# Side-chain replacements in a minibinder against an Actinoplanes GNAT acetyltransferase

The binder covered a short helix near the N-terminus of its target, a GNAT-family acetyltransferase from Actinoplanes, together with the adjoining loops and strands. This surface was largely nonpolar, rich in alanine and bordered by charged side chains. The binder, a 69-residue miniprotein, met it with its second and third helices.

Target sequence: MIEARPALDPELAALVAAQQHELRSAAFTPDDDATYLVAIVDGRAVACAAWRPTLDPGIAELQRVYVRPAFRGRGIARQLIVWIEEETLAAGRSIIRLEAGPCSPAARALFQSSGYDQVDGAFVKRVVALVQ

Starting binder sequence: SIEALVRRAIAEIKGAPSRERYRTKRSYFEVFSQIFASGEISEDTLEAILRKLQAAFEEGERESAARNS

Modelled complex:
């Protein structure tokens, strides 16, 4: 199950802290303009992702994709990505972009197999509505 | 101690003016996330602390709303 959470949700904050610890990245800074999502398995938030509008009205930025190690390999990150693609398209933003900074080969494979192209240090996808 | 810091955070969040309470909670979320990153507490302990801070925030909001009704 996927659901939205506020930026300072305790479960979300713990997931982001775990992500930052694993990647040795900067401390969490909540973005009040972002939409944060969690994936729930057996009543526990085990994955998160976020998106935010950019200054270009046609572009959304994808962020904070993380799945707890024990829950990887089950397609949870892909489900979050698809959910966000539907939300951003509904919000009038048909282009999704994320920074392609340090990422694992598995993360790169996930985005490439999800239809993202790597361009100038970013992954980019033009999302289109599916026709029946 | 970490327990004393948690009690202080709870009191400051509950007692904060409504306009400041979100920022106060955010600051303490950052503090405890750094304590987790230093290895002093586990992730489960971090989540438990943050849930207590969220409960304090919600109680403070209820008290502020009661005074303004």
């Amino acid at each position: 199950m996927i659901e939205a959470r506020p930026a300072l949700d305790p479960e979300l904050a713990a997931l982001v802290a775990a992500q930052q610890h694993e990647l040795r990245s900067a401390a969490f800074t909540p973005d009040d303009d972002a939409t944060y999502l969690v994936a729930i398995v057996d009543g526990r938030a085990v994955a998160c992702a976020a998106w935010r509008p950019t200054l270009d009205p046609g572009i959304a930025e994808l962020q904070r994709v993380y799945v707890r190690p024990a829950f990887r390999g089950r397609g949870i990150a892909r489900q979050l990505i698809v959910w966000i693609e539907e939300e951003t398209l509904a919000a009038g933003r048909s282009i999704i972009r994320l920074e392609a900074g340090p990422c694992s080969p598995a993360a790169r494979a996930l985005f490439q197999s999800s239809g993202y192209d790597q361009v100038d240090g970013a992954f980019v996808k033009r999302v289109v509505a599916l026709v029946q | 101690s970490i327990e004393a810091l948690v009690r202080r955070a709870i009191a400051e969040i509950k007692g904060a003016p409504s306009r400041e309470r979100y920022r106060t909670k955010r600051s303490y979320f950052e503090v405890f996330s750094q304590i987790f990153a230093s290895g002093e507490i586990s992730e489960d302990t971090l989540e438990a602390i943050l849930r207590k801070l969220q409960a304090a925030f919600e109680e403070g909001e209820r008290e502020s709303a009661a005074r303004n009704s």

All structures and changes in binding described here were computed, and none was measured. Each mutant was made from the running best and compared with it. Target residues are labelled as such, and all others belong to the binder.

## The two ends of the target helix

The first replacement was E43M, in helix 3, where the glutamate formed a salt bridge with target R68. The mutant was predicted to bind far more tightly and became the running best. M43 packed against target A14, L15, A18 and R68, while D44 and E47 took over the pairing with that arginine and L46 reached target A14. The methionine probably covered a nonpolar patch that the glutamate had left unused.

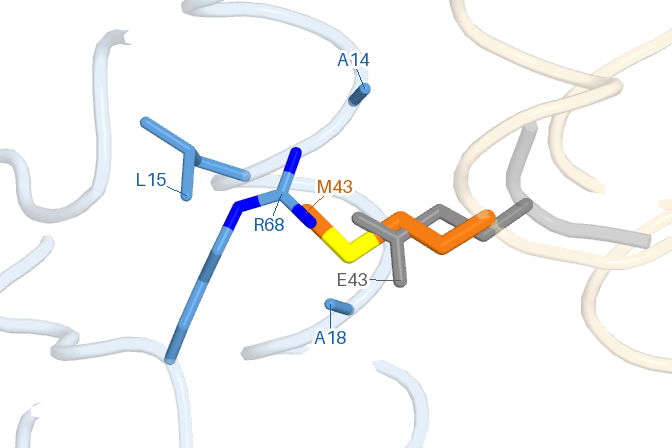
E43M, with the old side chain in gray, the new one in orange and target A14, L15, A18 and R68 in blue. In every panel, a dashed line is a polar contact in that particular model; only those that persist from model to model count as bonds in the text.

Y22R, in helix 2, replaced a tyrosine that lay against target L8 and D32 and hydrogen-bonded to the aspartate. This was computed to be favorable and was kept. R22 retained only the contact with target L8, so the contacts did not explain the gain. A positive charge near target D32 may have helped, and later models did show a salt bridge there.

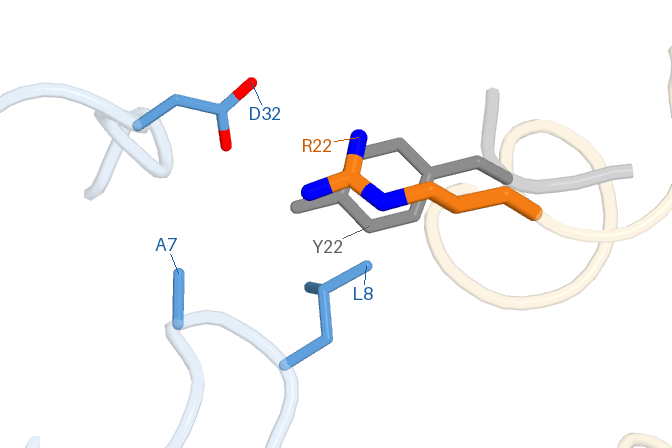
Y22R beside target A7, L8 and D32.

D44N and Q54Y were made together in helix 3. D44 had formed salt bridges with target R44 and R68, and Q54 had rested on target P10. The modelled interaction got much weaker, and both were dropped. N44 offered only a hydrogen bond to target R44, and Y54 still lay on target P10. The lost charge may have mattered, but this mutant could not separate the two effects.

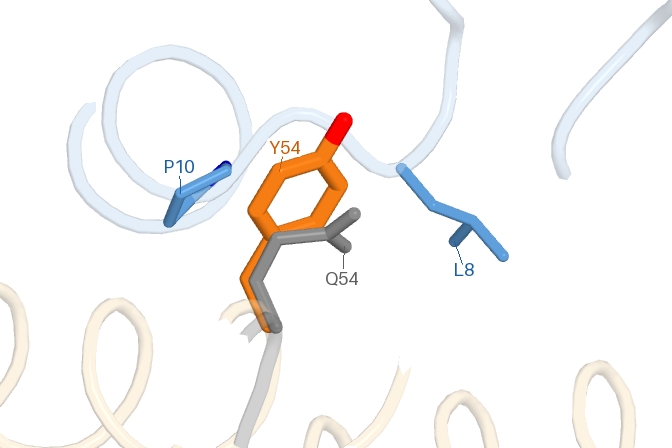
Q54Y, from the mutant also carrying D44N, with target L8 and P10.

Q54Y was then made alone, again replacing the glutamine on target P10. It was predicted to diminish binding sharply and was not kept. Y54 touched the same proline, but F29 lost its contact with it, suggesting that the ring disturbed nearby packing. D44N was therefore not needed to account for the previous result.

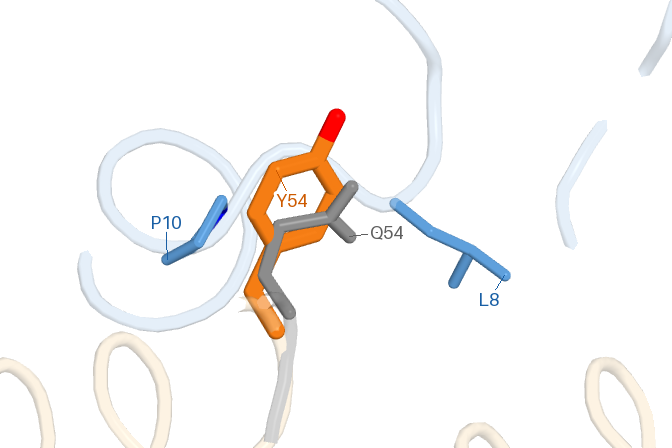
Q54Y as a single replacement, near target L8 and P10.

The next mutant combined Q54Y with K25L, in helix 2, where the lysine had packed on target L8. It was predicted to bind more tightly, and both replacements entered the running best. L25 stayed on target L8, and Y54 now reached that leucine as well as target P10. K25L was the only difference from the preceding mutant, so it had turned a large predicted loss into a gain. The leucine probably gave the ring a nonpolar neighbor, although K25L was never tested without Y54.

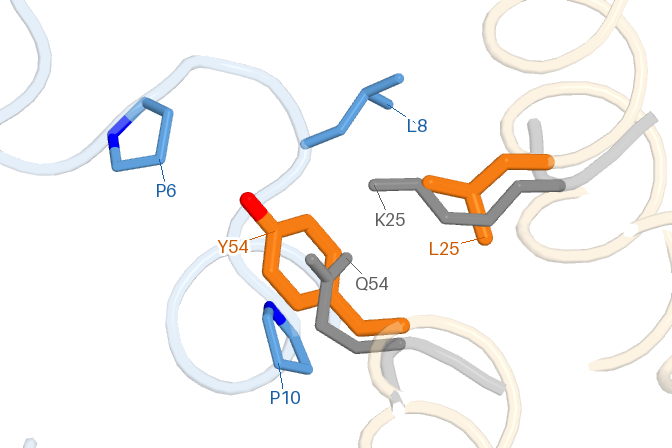
K25L and Q54Y around target P6, L8 and P10.

## The alanine face and the L8 loop of the target

F36T and L46H altered two residues facing the target helix: F36 had covered target A17, A18 and H21, and L46 had touched target A14. The pair was computed to be highly unfavorable and was discarded. T36 made no lasting contact, H46 only grazed target A17, and M43 came away from target A14, L15 and R68. Both new side chains were more polar, which probably suited these alanines poorly, though their separate shares were unknown.

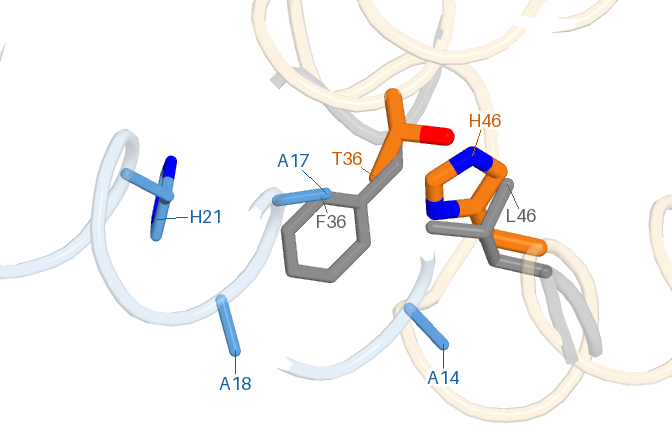
F36T and L46H opposite target A14, A17, A18 and H21.

R22S and L25K replaced two residues on target L8, with R22 by now also paired with target D32. Predicted binding was much weaker, and the running best stood. S22 made no stable contact, and K25 still touched target L8, but Y54 no longer did. A new backbone hydrogen bond from A37 to target H21 evidently did not compensate. The result fitted a dependence of Y54 on L25, although the missing arginine could also have contributed.

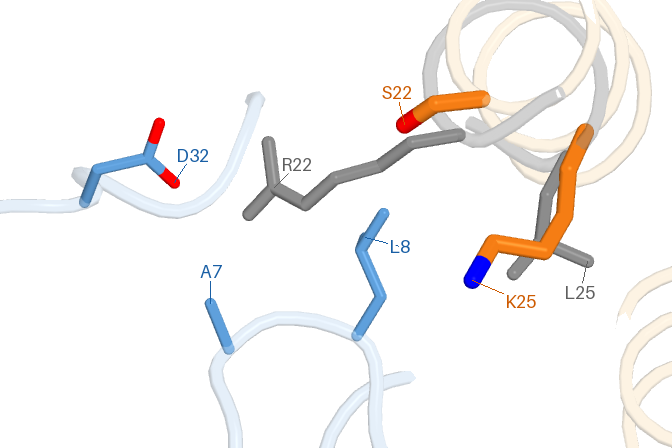
R22S and L25K near target A7, L8 and D32.

I35L was paired with Y54Q. I35 had no consistent contact with the target, whereas Y54 spanned target L8 and P10. The modelled interaction weakened greatly, and neither was kept. L35 likewise stayed clear, Q54 reached only target P10, and D44 lost its bridge to target R68. Reduced coverage of target L8 was the likelier cause, but an indirect effect of I35L was not excluded.

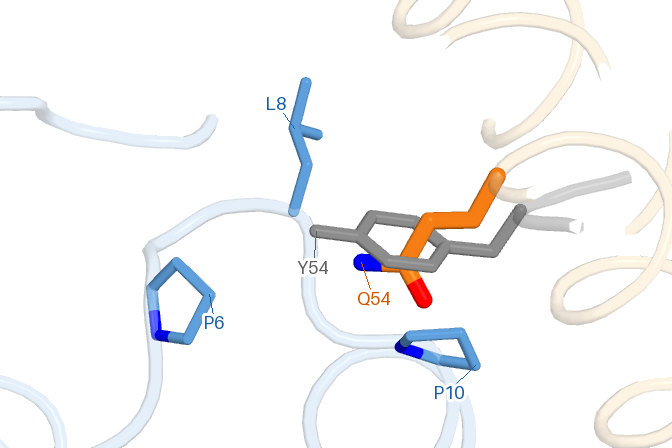
Y54Q, from the mutant also carrying I35L, with target P6, L8 and P10.

E47Y and L50M were both in helix 3. E47 had packed on target A14 and bridged to target R44 and R68, while lying close to the like charge of target E11. L50 had touched target P10 and A13. Predicted binding was essentially unchanged, so the running best was retained. Y47 packed on target E11, A14 and R68 and hydrogen-bonded to the backbone of target A45, M50 added target A14, and A37 settled against target H21. These gains may have been offset by the loss of the E47 salt bridges and of the one between D44 and target R68.

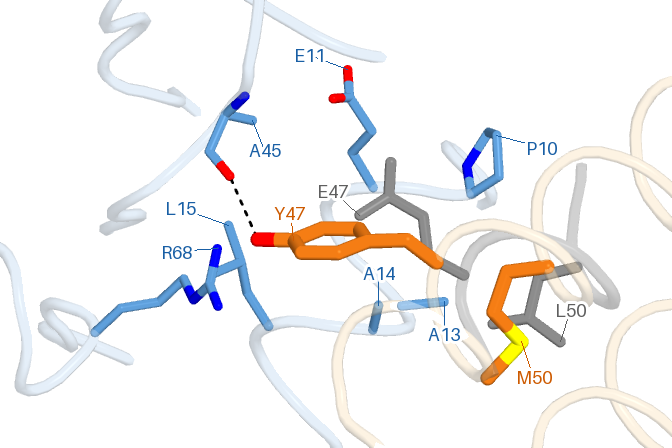
E47Y and L50M among target P10, E11, A13, A14, L15, A45 and R68.

A37S and L46F changed an alanine that brushed target H21 and the leucine on target A14. This mutant was predicted to bind far more weakly and was set aside. S37 remained marginal, F46 touched target A14 and A17, and D44 again parted from target R68. The contacts gave no clear explanation, though a rigid ring may have fitted badly between the helices.

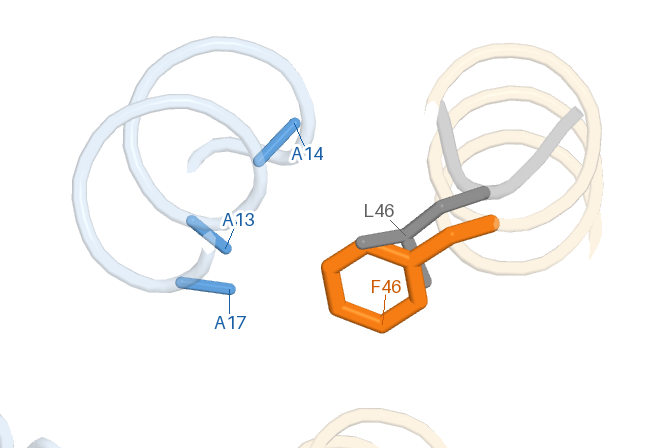
L46F, from the mutant also carrying A37S, against target A13, A14 and A17.

F29Y and M43Y placed tyrosines in both helices. F29 had packed on target L8, P10 and A13, and M43 on target A14, L15, A18 and R68. Together they were predicted to boost binding, and both were carried forward. Y29 gave up target P10 but hydrogen-bonded to the backbone of target L8, Y43 kept the methionine's partners, and L50 gained target A14. D44 and E47 both lost their bridges to target R68, which thus appeared dispensable. Either the hydrogen bond or the broader side chain at 43 could have supplied the gain.

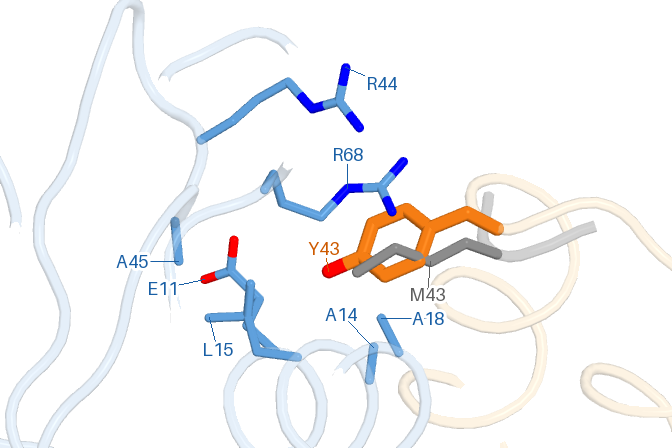
M43Y, from the mutant also carrying F29Y, with target E11, A14, L15, A18, R44, A45 and R68.

## The rim of the interface

A37V enlarged an alanine that now rested on target H21. The computed effect was negligible, and the alanine stayed. V37 packed on the same histidine and formed a backbone hydrogen bond with it, but such contacts at an exposed edge were probably worth little.

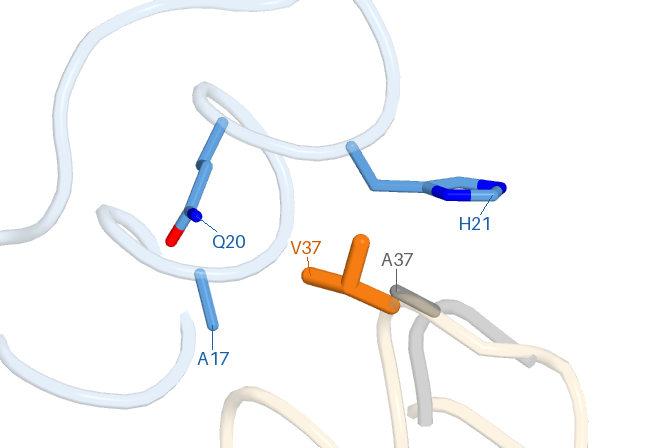
A37V beside target A17, Q20 and H21.

E30F replaced a helix 2 glutamate that had no regular partner on the target. The modelled interaction was about as strong as before, and the replacement was not adopted. F30 found no partner either, so its nonpolar surface presumably went unused.

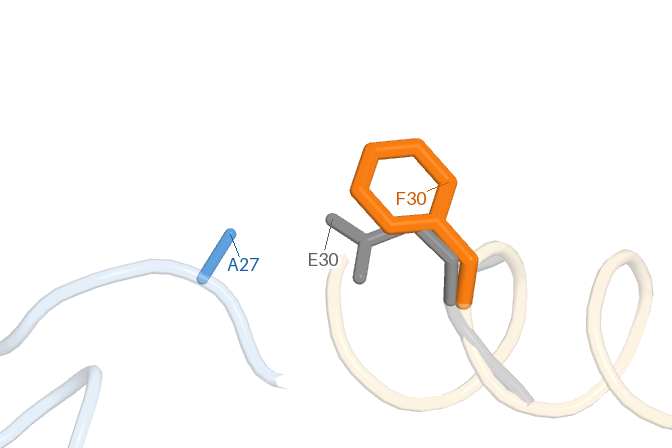
E30F with target A27.

## Around target P10, A13 and A14

L50Y replaced the leucine lying across target P10, A13 and A14. The mutant was predicted to bind about equally well and was not kept. Y50 covered the same residues, while F36 lost target A17 and L46 lost target A14. The site appeared to accept a ring at some cost to neighboring contacts.

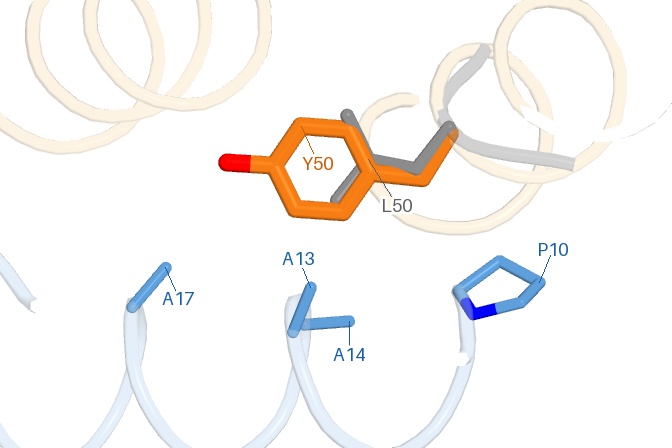
L50Y over target P10, A13, A14 and A17.

Y29H was combined with L46W. Y29 had packed on target L8 and A13 and bonded to the backbone of the former, and L46 had touched target A14. The combination was computed to be strongly unfavorable and was dropped. No reliable binding arrangement emerged, so the new contacts were unknown. Crowding by the tryptophan and poorer packing by the histidine were both possible causes.

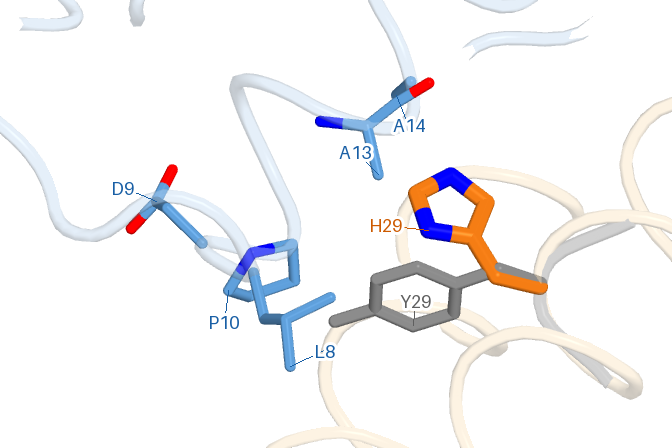
Y29H, from the mutant also carrying L46W, overlaid on the earlier design's pose with target L8, D9, P10, A13 and A14.

Y29F and A37S removed the hydroxyl that bonded to target L8 and changed the alanine on target H21. Predicted binding hardly moved, and the running best remained. F29 packed on target L8, P10 and A13, and S37 only skimmed target H21. Unless the two effects cancelled, the hydrogen bond added little. This pointed indirectly to M43Y as the source of the earlier gain, and to L46F as the source of the earlier loss with A37S.

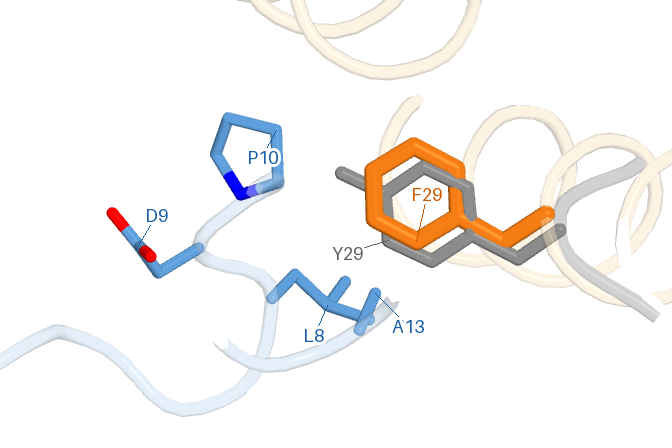
Y29F, from the mutant also carrying A37S, with target L8, D9, P10 and A13.

Y43E restored the starting glutamate in place of the tyrosine on target A14, L15, A18 and R68. It was predicted to diminish binding and was rejected. E43 and E47 both bridged to target R68, but E47 lost target R44, and positions 43, 46 and 50 all ceased to pack on target A14. As with E43M, nonpolar coverage seemed to count for more here than charge pairing.

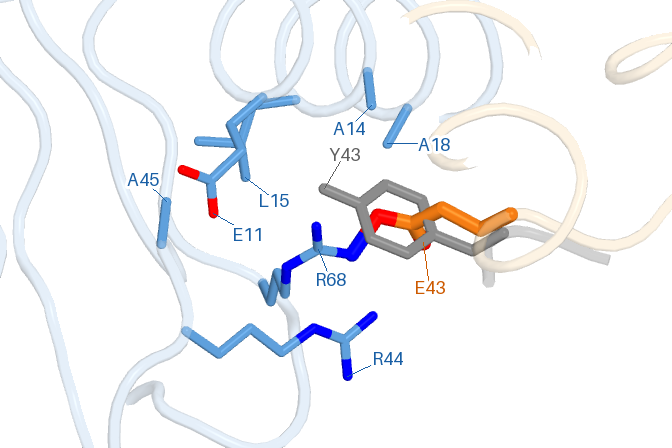
Y43E among target E11, A14, L15, A18, R44, A45 and R68.

Y29E and L50Y replaced the tyrosine on target L8 and A13 and the leucine on target P10, A13 and A14. The modelled interaction became far weaker, and neither was retained. E29 scarcely reached target A13, while Y50 kept the leucine's partners and Y54 gained target D9. R22 lost target D32, L25 lost target L8, and F36 lost target A17. Because L50Y alone had been neutral, Y29E was the likely cause, putting a charge where a ring had covered nonpolar surface.

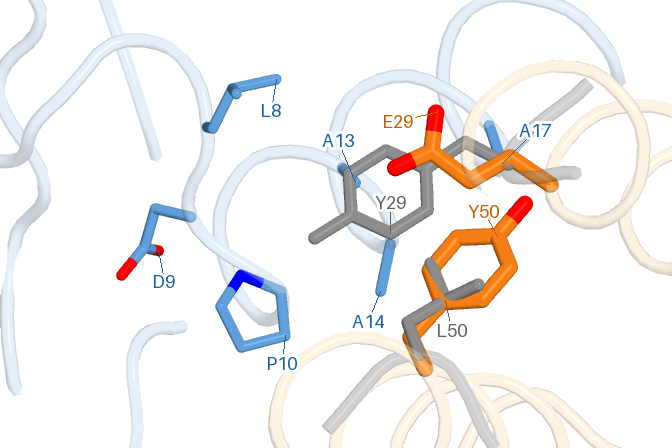
Y29E and L50Y facing target L8, D9, P10, A13, A14 and A17.

Y54M exchanged the tyrosine spanning target L8 and P10 for methionine. No appreciable change in binding was predicted, and the tyrosine stayed. M54 reached both residues, suggesting that nonpolar contact with them mattered more than the ring itself.

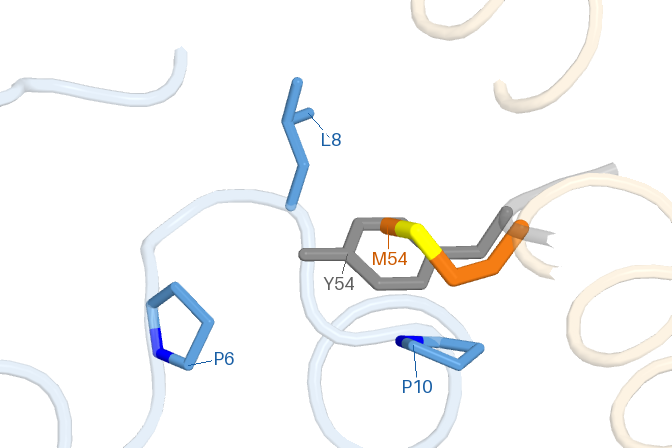
Y54M near target P6, L8 and P10.

## The interface as a whole

The best design carried Y22R, K25L, F29Y, E43Y and Q54Y. It was predicted to bind far more tightly than the starting design, with a confidently modelled interface.

Final binder sequence: SIEALVRRAIAEIKGAPSRERRRTLRSYYEVFSQIFASGEISYDTLEAILRKLYAAFEEGERESAARNS

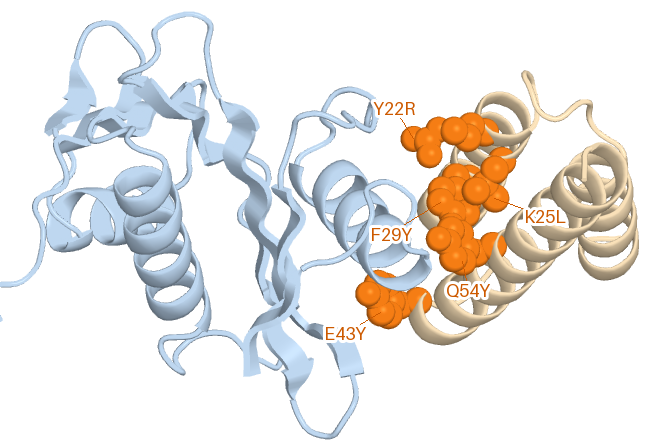
The final complex, with the target in pale blue, the binder in pale orange and the side chains that differ from the start as orange spheres.

The predictions favored nonpolar coverage of the target helix and the loop before it. Position 43 did best with tyrosine or methionine over target A14, L15 and A18, and position 29 with tyrosine or phenylalanine over target L8 and A13. Tyrosine or methionine suited position 54 when leucine occupied 25, and arginine was preferred at 22, near target D32. F36 and L46 appeared worth keeping, although they were changed only in double mutants. Position 50 tolerated other large, mostly nonpolar side chains, while the replacements at 30 and 37 offered no advantage.

The predictions argued against glutamate at 29 or 43, against Y54 combined with K25 and, less certainly, against rings at 46 or small polar residues at 22 and 36. Salt bridges to target R68 were not worth securing at the expense of nonpolar packing.